# Tuning a minibinder against a HicA family toxin

The target is a HicA family toxin from a type II toxin-antitoxin system of a Dehalococcoidia bacterium. The site spans several of its strands and neighboring loop and helix residues, a surface that mixes arginines and lysines with aromatic and aliphatic side chains.

Target sequence: MNENRRLRVPNSKLLARLKNSQRNVSYRELRSLLESYGFVLSRSRGSHRVFGYPGSPIKLTVVESDEVRPVYVRTAIQKIEEAVSLR

The starting binder is a 92-residue helical miniprotein: MSRKERIKEILLRSEAFKEILDPDGKLPGEIHERIVRKAANIVATLIMEKAPIEDGAPNVITAMESNGIEPDEEERERIYEKLKEVLKRELQ

Here is the predicted structure of the unmutated complex.
């Protein structure tokens, strides 16, 4: 069984949209963005979702809610840009 | 110097702020500085946007974890509660 062959295509259009506005972002949308850039959900504590970028110390926590607070959207953008800079 | 940078400088020099992250003063200096600098950036951003400062706690804790420091549940709650007080104490 080998799940690693699935392609993850960076969603640069969504990233650019979220850089423009960090409001009205659902958790599903933000998770999809993070996963498209290679982040993996590593653990949860209640509504706290910890994502990591494999092979690096890059991590963030997003608090899941219907509308994700802008601070977590901005953090995700920053961490994605850090991960991109490693490549 | 921008207003955000002035806020970060105030936090970086605040003993009360540093004690939130390193209450016993036992962290190695490089780890202490990295965590405090990351936390100051998170908190300054929230202050600039007039957002609740305690919303920074999850990623302050993640910054600690990225440096090998794993707070237990009591420490996580203390960090959350102390961040609520930053505006009253440091940034009148």
């Amino acid at each position: 069984m080998n799940e690693n062959r699935r392609l993850r295509v960076p969603n640069s259009k969504l990233l650019a949209r979220l850089k423009n506005s960090q409001r009205n972002v659902s958790y599903r949308e933000l998770r999809s963005l993070l996963e498209s850039y290679g982040f993996v959900l590593s653990r949860s504590r209640g509504s706290h979702r910890v994502f990591g970028y494999p092979g690096s110390p890059i991590k963030l926590t997003v608090v899941e809610s219907d509308e994700v607070r802008p601070v977590y959207v901005r953090t995700a953008i920053q961490k994605i840009e850090e991960a991109v800079s490693l490549r | 110097m921008s207003r955000k940078e002035r806020i970060k400088e105030i936090l970086l020099r605040s003993e009360a702020f540093k004690e939130i992250l390193d209450p016993d003063g036992k962290l190695p200096g490089e780890i202490h500085e990295r965590i405090v600098r990351k936390a100051a950036n998170i908190v300054a951003t929230l202050i600039m946007e007039k957002a609740p400062i305690e919303d920074g706690a999850p990623n302050v804790i993640t910054a600690m974890e990225s440096n090998g420091i794993e707070p237990d549940e009591e420490e996580r709650e203390r960090i959350y509660e102390k961040l609520k007080e930053v505006l009253k104490r440091e940034l009148q």

Every complex described here is a computed model, and every outcome is a prediction drawn from those models rather than a measurement.

At the outset, binder helix 3 sets Leu46 and Glu49 against the target's Val71 and Arg74. Helix 4 lies across the target's strands near His48 and Thr61, and helix 5 faces its Arg43 and Arg45. Each mutant is built on the current lead, the best design so far, and compared with it.

## 1. E73K

With E73K in helix 5, predicted affinity is far lower. The binder's Glu73 forms a salt bridge with target Arg45, and with lysine there the binder cannot be placed reliably. The likely reason is that an attraction has become a repulsion on an already positive patch. The starting design remains the current lead.

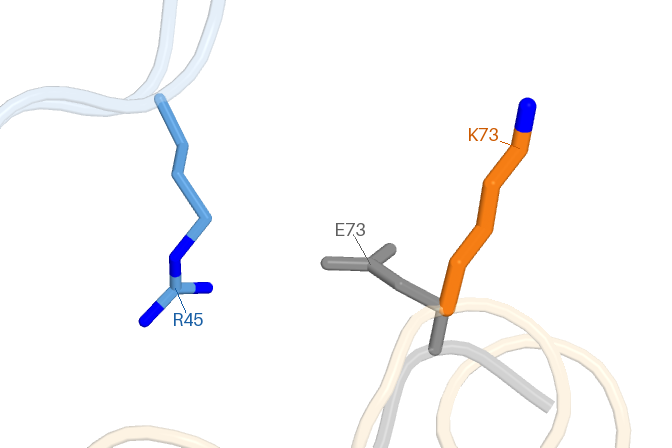
Close-up of E73K and target Arg45, with the old side chain in gray, the new one in orange and the target's residues in blue. These views use one predicted model apiece and draw its polar contacts as dashes; a bond that most other predictions lack is treated as absent in the text.

## 2. P58E and Y80F

P58E in helix 4 and Y80F in helix 5 together give higher predicted affinity. The binder's Pro58 rests against target His48, Thr61, Val63 and Tyr72. Glu58 stays against His48 and Thr61 and adds salt bridges to target Arg43 and Arg45. Binder Phe80 leans on that same Arg45, whereas Tyr80 has no consistent partner. An acid and an aromatic ring both suit an arginine, but neither mutation can be credited alone.

The pose also shifts. Binder Leu46 gains contact with target Tyr72, binder Glu49 with target Val71, and the backbone of binder Lys50 hydrogen-bonds to target Arg69. Glu49 loses its packing against target Arg74, and binder Asp55 gives up its salt bridge to Arg69 and its backbone hydrogen bond to Tyr72. This mutant becomes the current lead.

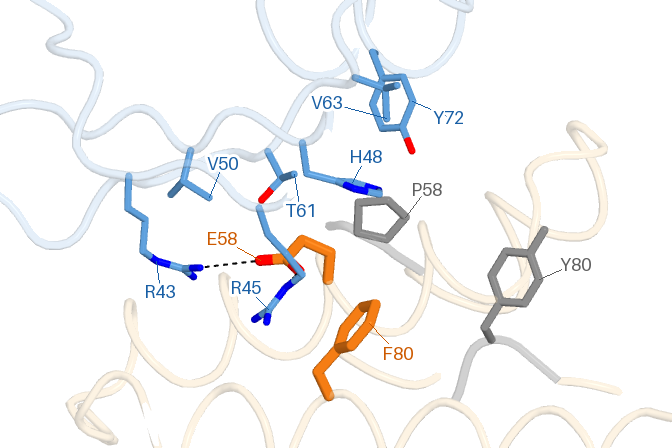
P58E and Y80F with target residues including Arg43, Arg45, His48, Thr61 and Tyr72.

## 3. D55T

The D55T mutant, altered in helix 4, is far inferior by the score. In the current lead, Asp55 hydrogen-bonds to the target's His48 and Tyr72 and sits against the tyrosine ring. Threonine yields no dependable complex, perhaps because its neutral, branched side chain cannot reproduce the carboxylate's hydrogen bonds. Asp55 stays.

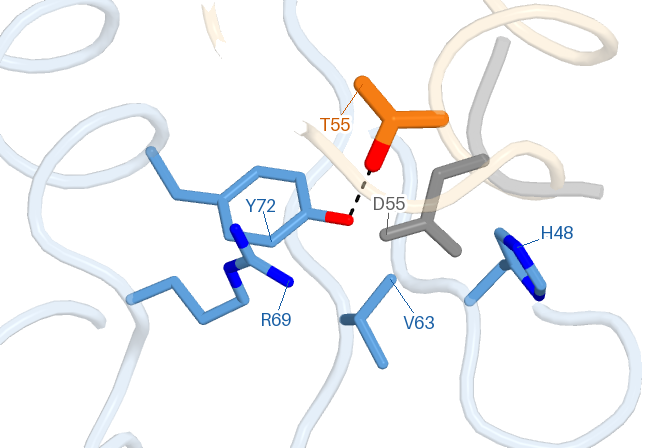
D55T beside target His48, Val63, Arg69 and Tyr72.

## 4. E49L and F80Y

Predicted affinity is much lower for E49L in helix 3 combined with F80Y in helix 5. The binder's Glu49 touches target Val71 and pairs with target Arg74, while its Phe80 lies against target Arg45. The mutant's placement is uncertain. Leucine cannot make the salt bridge, and tyrosine restores a hydroxyl that the shifted pose may not accommodate. Either could be responsible, and both are dropped.

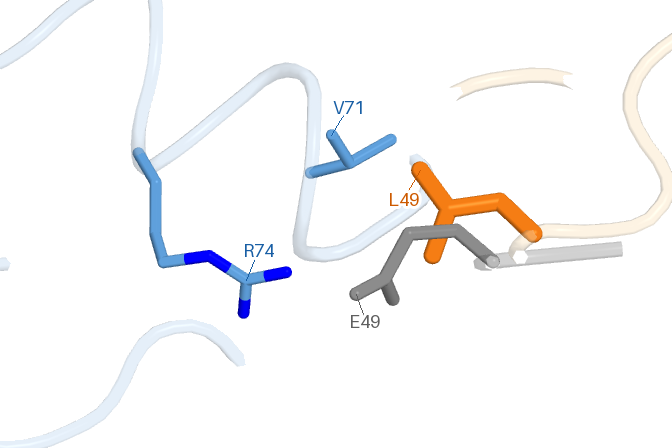
E49L near target Val71 and Arg74, with the mutant laid onto the earlier design's pose.

## 5. I61A

I61A, in helix 4, leaves predicted affinity far lower. The binder's Ile61 only grazes target Arg43 and Arg45, so its contacts do not explain why the alanine mutant lacks a convincing binding mode. Its bulk may support neighboring side chains or the binder's own fold. Isoleucine is retained.

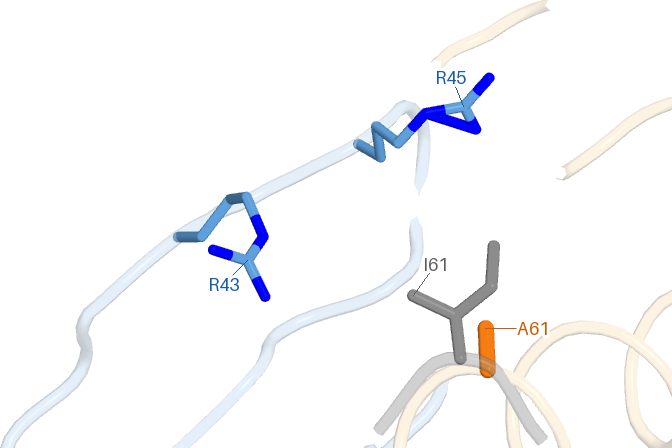
I61A next to target Arg43 and Arg45.

## 6. S66N

The helix 4 mutation S66N is superior by the score. The binder's Ser66 hydrogen-bonds to the backbone of target Pro57, in a loop; Asn66 bonds instead to the backbone of target Lys59, in the adjoining strand. The longer amide plausibly reaches a better-placed partner while remaining compact and polar. The current lead now carries Asn66.

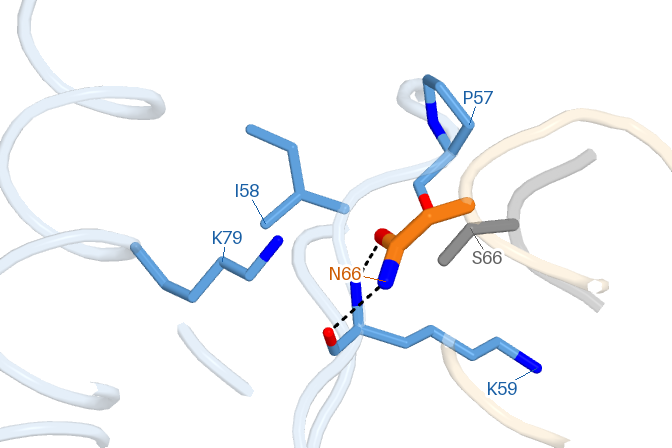
S66N with target Pro57, Ile58, Lys59 and Lys79.

## 7. P52E and D55V

Pairing P52E, in the loop before helix 4, with D55V makes predicted affinity much lower. The binder's Pro52 just brushes target Arg69, whereas its Asp55 hydrogen-bonds to target His48 and Tyr72. No trustworthy arrangement emerges for the mutant. Valine cannot make those side-chain bonds, which fits the D55T result, although removing the proline could also loosen the loop. Neither mutation is kept.

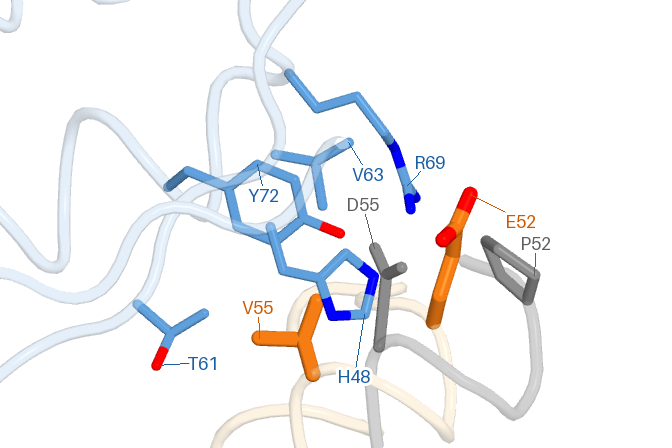
P52E and D55V with target His48, Thr61, Val63, Arg69 and Tyr72.

## 8. N66Y

By the score, N66Y is markedly inferior. With tyrosine in place of the helix 4 asparagine that bonds to the target's Lys59 backbone, the complex is no longer well defined. Serine and asparagine both fit here, so the ring is probably too large for such a close approach to the target's main chain. Asn66 remains.

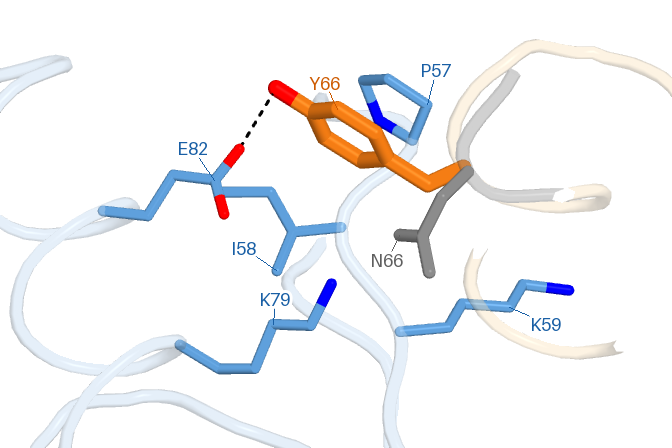
N66Y among target Pro57, Ile58, Lys59, Lys79 and Glu82.

## 9. E49P and E77K

For E49P in helix 3 with E77K in helix 5, predicted affinity is far lower. The binder's Glu49 touches target Val71, bridges to Arg74 and hydrogen-bonds through its backbone to Arg69. Binder Glu77 pairs with target Arg45. The mutant finds no clear seat on the target. Proline removes a charge and may distort the helix, while lysine puts like charges together. Their effects cannot be separated, and the current lead is unchanged.

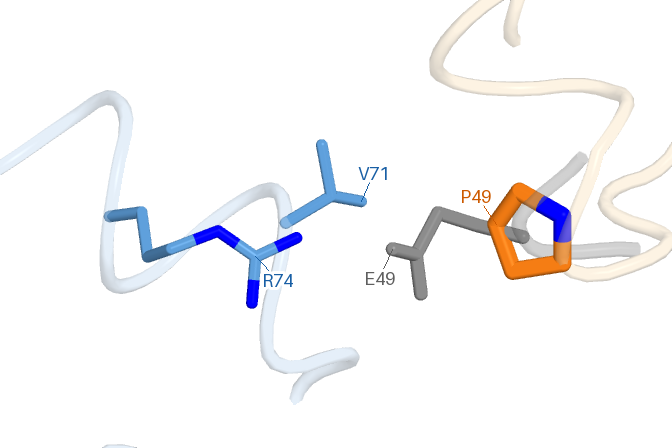
E49P near target Val71 and Arg74, with the mutant superimposed on the earlier design's pose.

## 10. N66P

N66P gives a design whose predicted affinity is much lower. Proline cannot donate the hydrogen bond that binder Asn66 makes to the backbone of target Lys59, and it tends to disrupt helices. Either effect could explain why the modeled binder has no reliable position. Asparagine is kept.

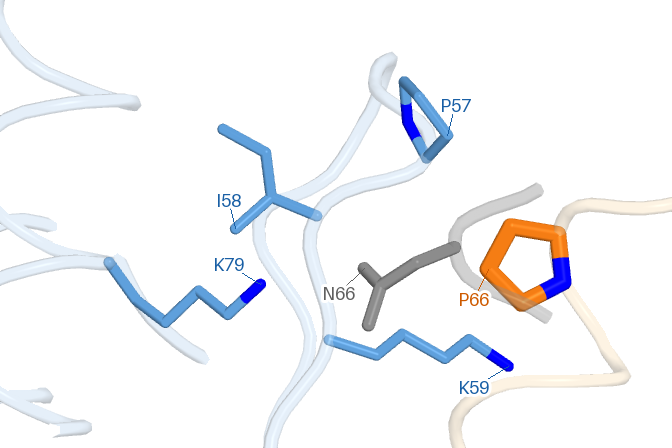
N66P alongside target Pro57, Ile58, Lys59 and Lys79.

## 11. A51L

With A51L, in the loop after helix 3, predicted affinity is higher. The binder's Ala51 touches only target Arg69, whereas Leu51 also reaches target Tyr72. Nearby, binder Asn59 gains a hydrogen bond to that tyrosine and binder Leu46 loses contact with it. The larger side chain probably covers more of the ring and of the arginine's aliphatic stem. This mutant takes over as the current lead.

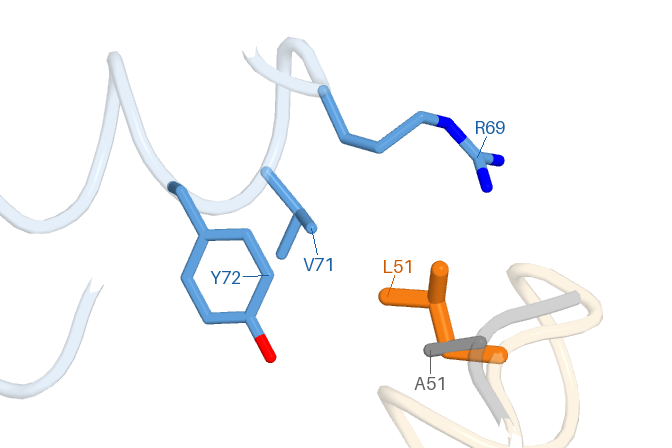
A51L with target Arg69, Val71 and Tyr72.

## 12. F80W

Predicted affinity is far lower after F80W in helix 5. The binder's Phe80 lies against target Arg45, but the tryptophan mutant cannot be docked with any certainty. Tryptophan often stacks well with arginine, so the trouble here may be the size or shape of the indole. The current lead keeps Phe80.

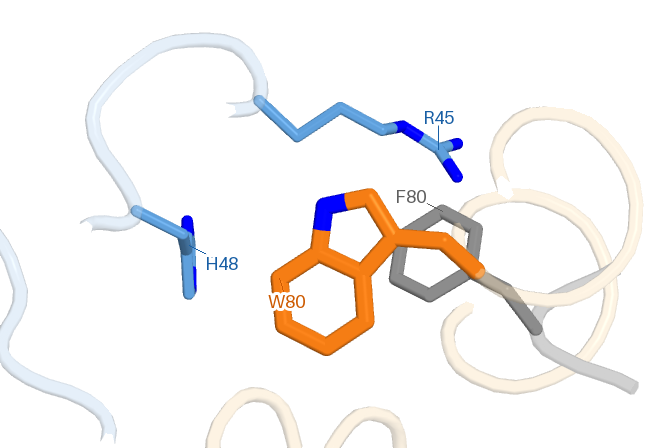
F80W beside target Arg45 and His48.

## 13. R76E

R76E, also in helix 5, is inferior by the score. The binder's Arg76 rests against target Arg43 despite their like charges. Glu76 keeps that contact and forms salt bridges with target Arg43 and Arg45, so the contacts do not account for the result. One possibility is that Arg76 helps balance the binder's own crowded glutamates. The arginine stays.

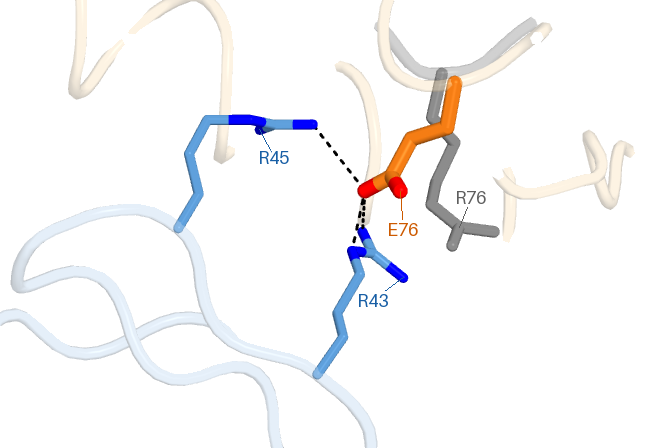
R76E facing target Arg43 and Arg45.

## 14. T62W

For T62W in helix 4, predicted affinity is much lower. The binder's Thr62 nestles against target Val50 and Lys59 and hydrogen-bonds to target Thr61. Tryptophan leaves the binding mode unresolved, probably because it removes the hydroxyl and is too bulky to lie so close to the strands. Thr62 is retained.

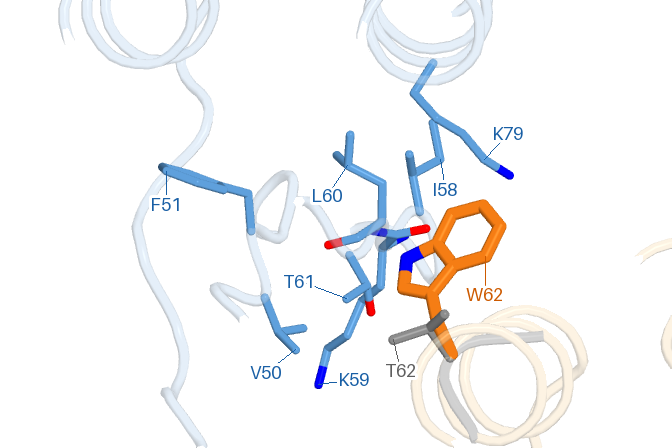
T62W near target Val50, Lys59, Leu60 and Thr61, with the mutant laid onto the earlier design's pose.

## 15. L51I and I61M

The combination of L51I in the loop and I61M in helix 4 is far inferior by the score. Binder Leu51 covers target Arg69 and Tyr72, and binder Ile61 makes only glancing contact with target Arg43 and Arg45. Both mutations preserve hydrophobic character, yet no credible complex results. Side-chain shape may matter at either position or both. Neither is carried forward.

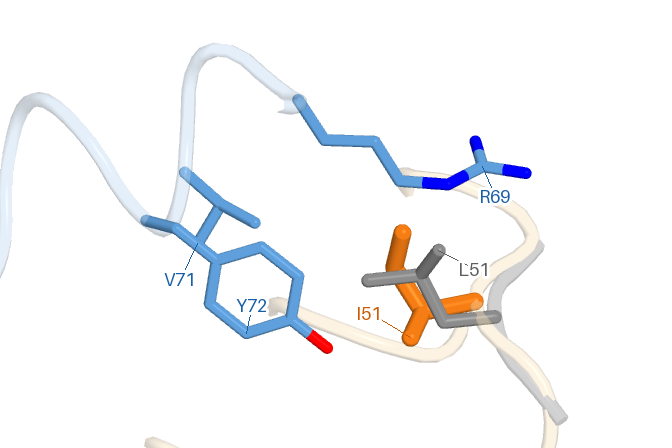
L51I next to target Arg69, Val71 and Tyr72.

## 16. E65Q

E65Q, in helix 4, makes predicted affinity far lower. The binder's Glu65 lies along target Lys59 and forms salt bridges with it and with target Arg43. Glutamine is almost the same shape but neutral, so the loss of a well-defined complex suggests that the charge itself matters. Glu65 stays.

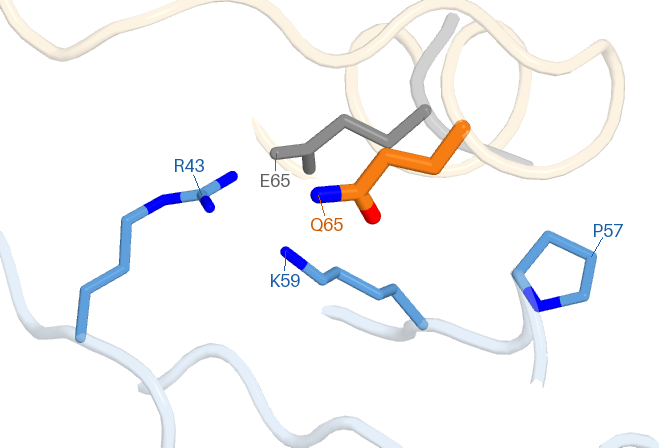
E65Q with target Arg43, Pro57 and Lys59, the mutant overlaid on the earlier design's pose.

## 17. E49R and L51D

With E49R in helix 3 and L51D in the following loop, predicted affinity is much lower. Binder Glu49 engages target Arg69, Val71 and Arg74, and binder Leu51 covers Arg69 and Tyr72. The mutant cannot be positioned reliably. Arginine would face a like charge at target Arg74, and aspartate would give up leucine's nonpolar contact. Either may contribute, and both are discarded.

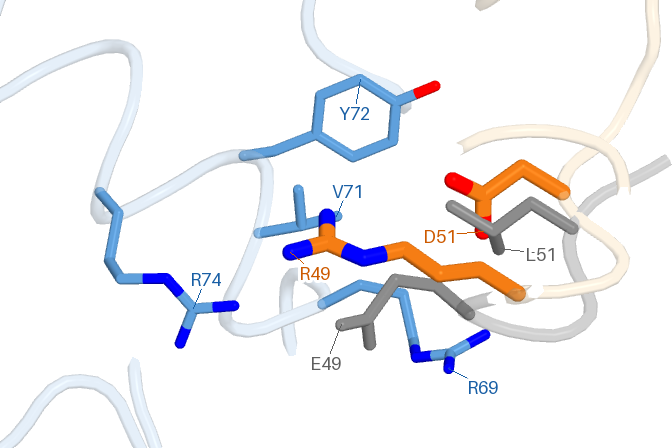
E49R and L51D near target Arg69, Val71, Tyr72 and Arg74, with the mutant laid onto the earlier design's pose.

## The final design

The best design overall is mutant 11, which carries A51L, P58E, S66N and Y80F. Its predicted affinity is far higher than that of the starting design, and its interface is modeled with confidence.

Final sequence: MSRKERIKEILLRSEAFKEILDPDGKLPGEIHERIVRKAANIVATLIMEKLPIEDGAENVITAMENNGIEPDEEERERIFEKLKEVLKRELQ

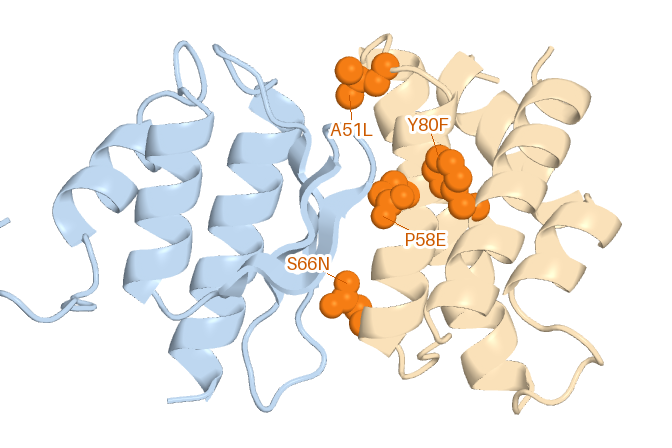
The whole final complex, with the target in pale blue, the binder in pale orange and the side chains that differ from the start as orange spheres.

## What this target wants from a binder

The predictions favor well-placed acids facing the target's Arg43, Arg45 and Lys59. Binder Glu58, Glu65 and Glu77 supply them in the final design, and the evidence for charge is clearest at Glu65 and, in the starting pose, Glu73. More acid is not always better, since arginine outperforms glutamate at binder position 76. Phenylalanine suits binder position 80, against target Arg45.

Along the target's strands, the models prefer compact polar side chains on helix 4: Asp55 for target His48 and Tyr72, Thr62 for target Thr61, and Asn66 for the backbone of target Lys59. Binder Ile61 is worth keeping despite its marginal contacts.

At the other end of the site, they favor nonpolar cover, with binder Leu51 over target Arg69 and Tyr72. Binder Leu46 and Glu49 meet target Val71, and Glu49 pairs with target Arg74. An acid seems suitable at 49, though that position is only ever mutated alongside another, and Leu46 is untested.

The predictions argue against replacing the binder's salt-bridging acids with neutral or positive residues, putting threonine at 55, shrinking 61 to alanine, placing proline or tyrosine at 66, and crowding 62 or 80 with tryptophan.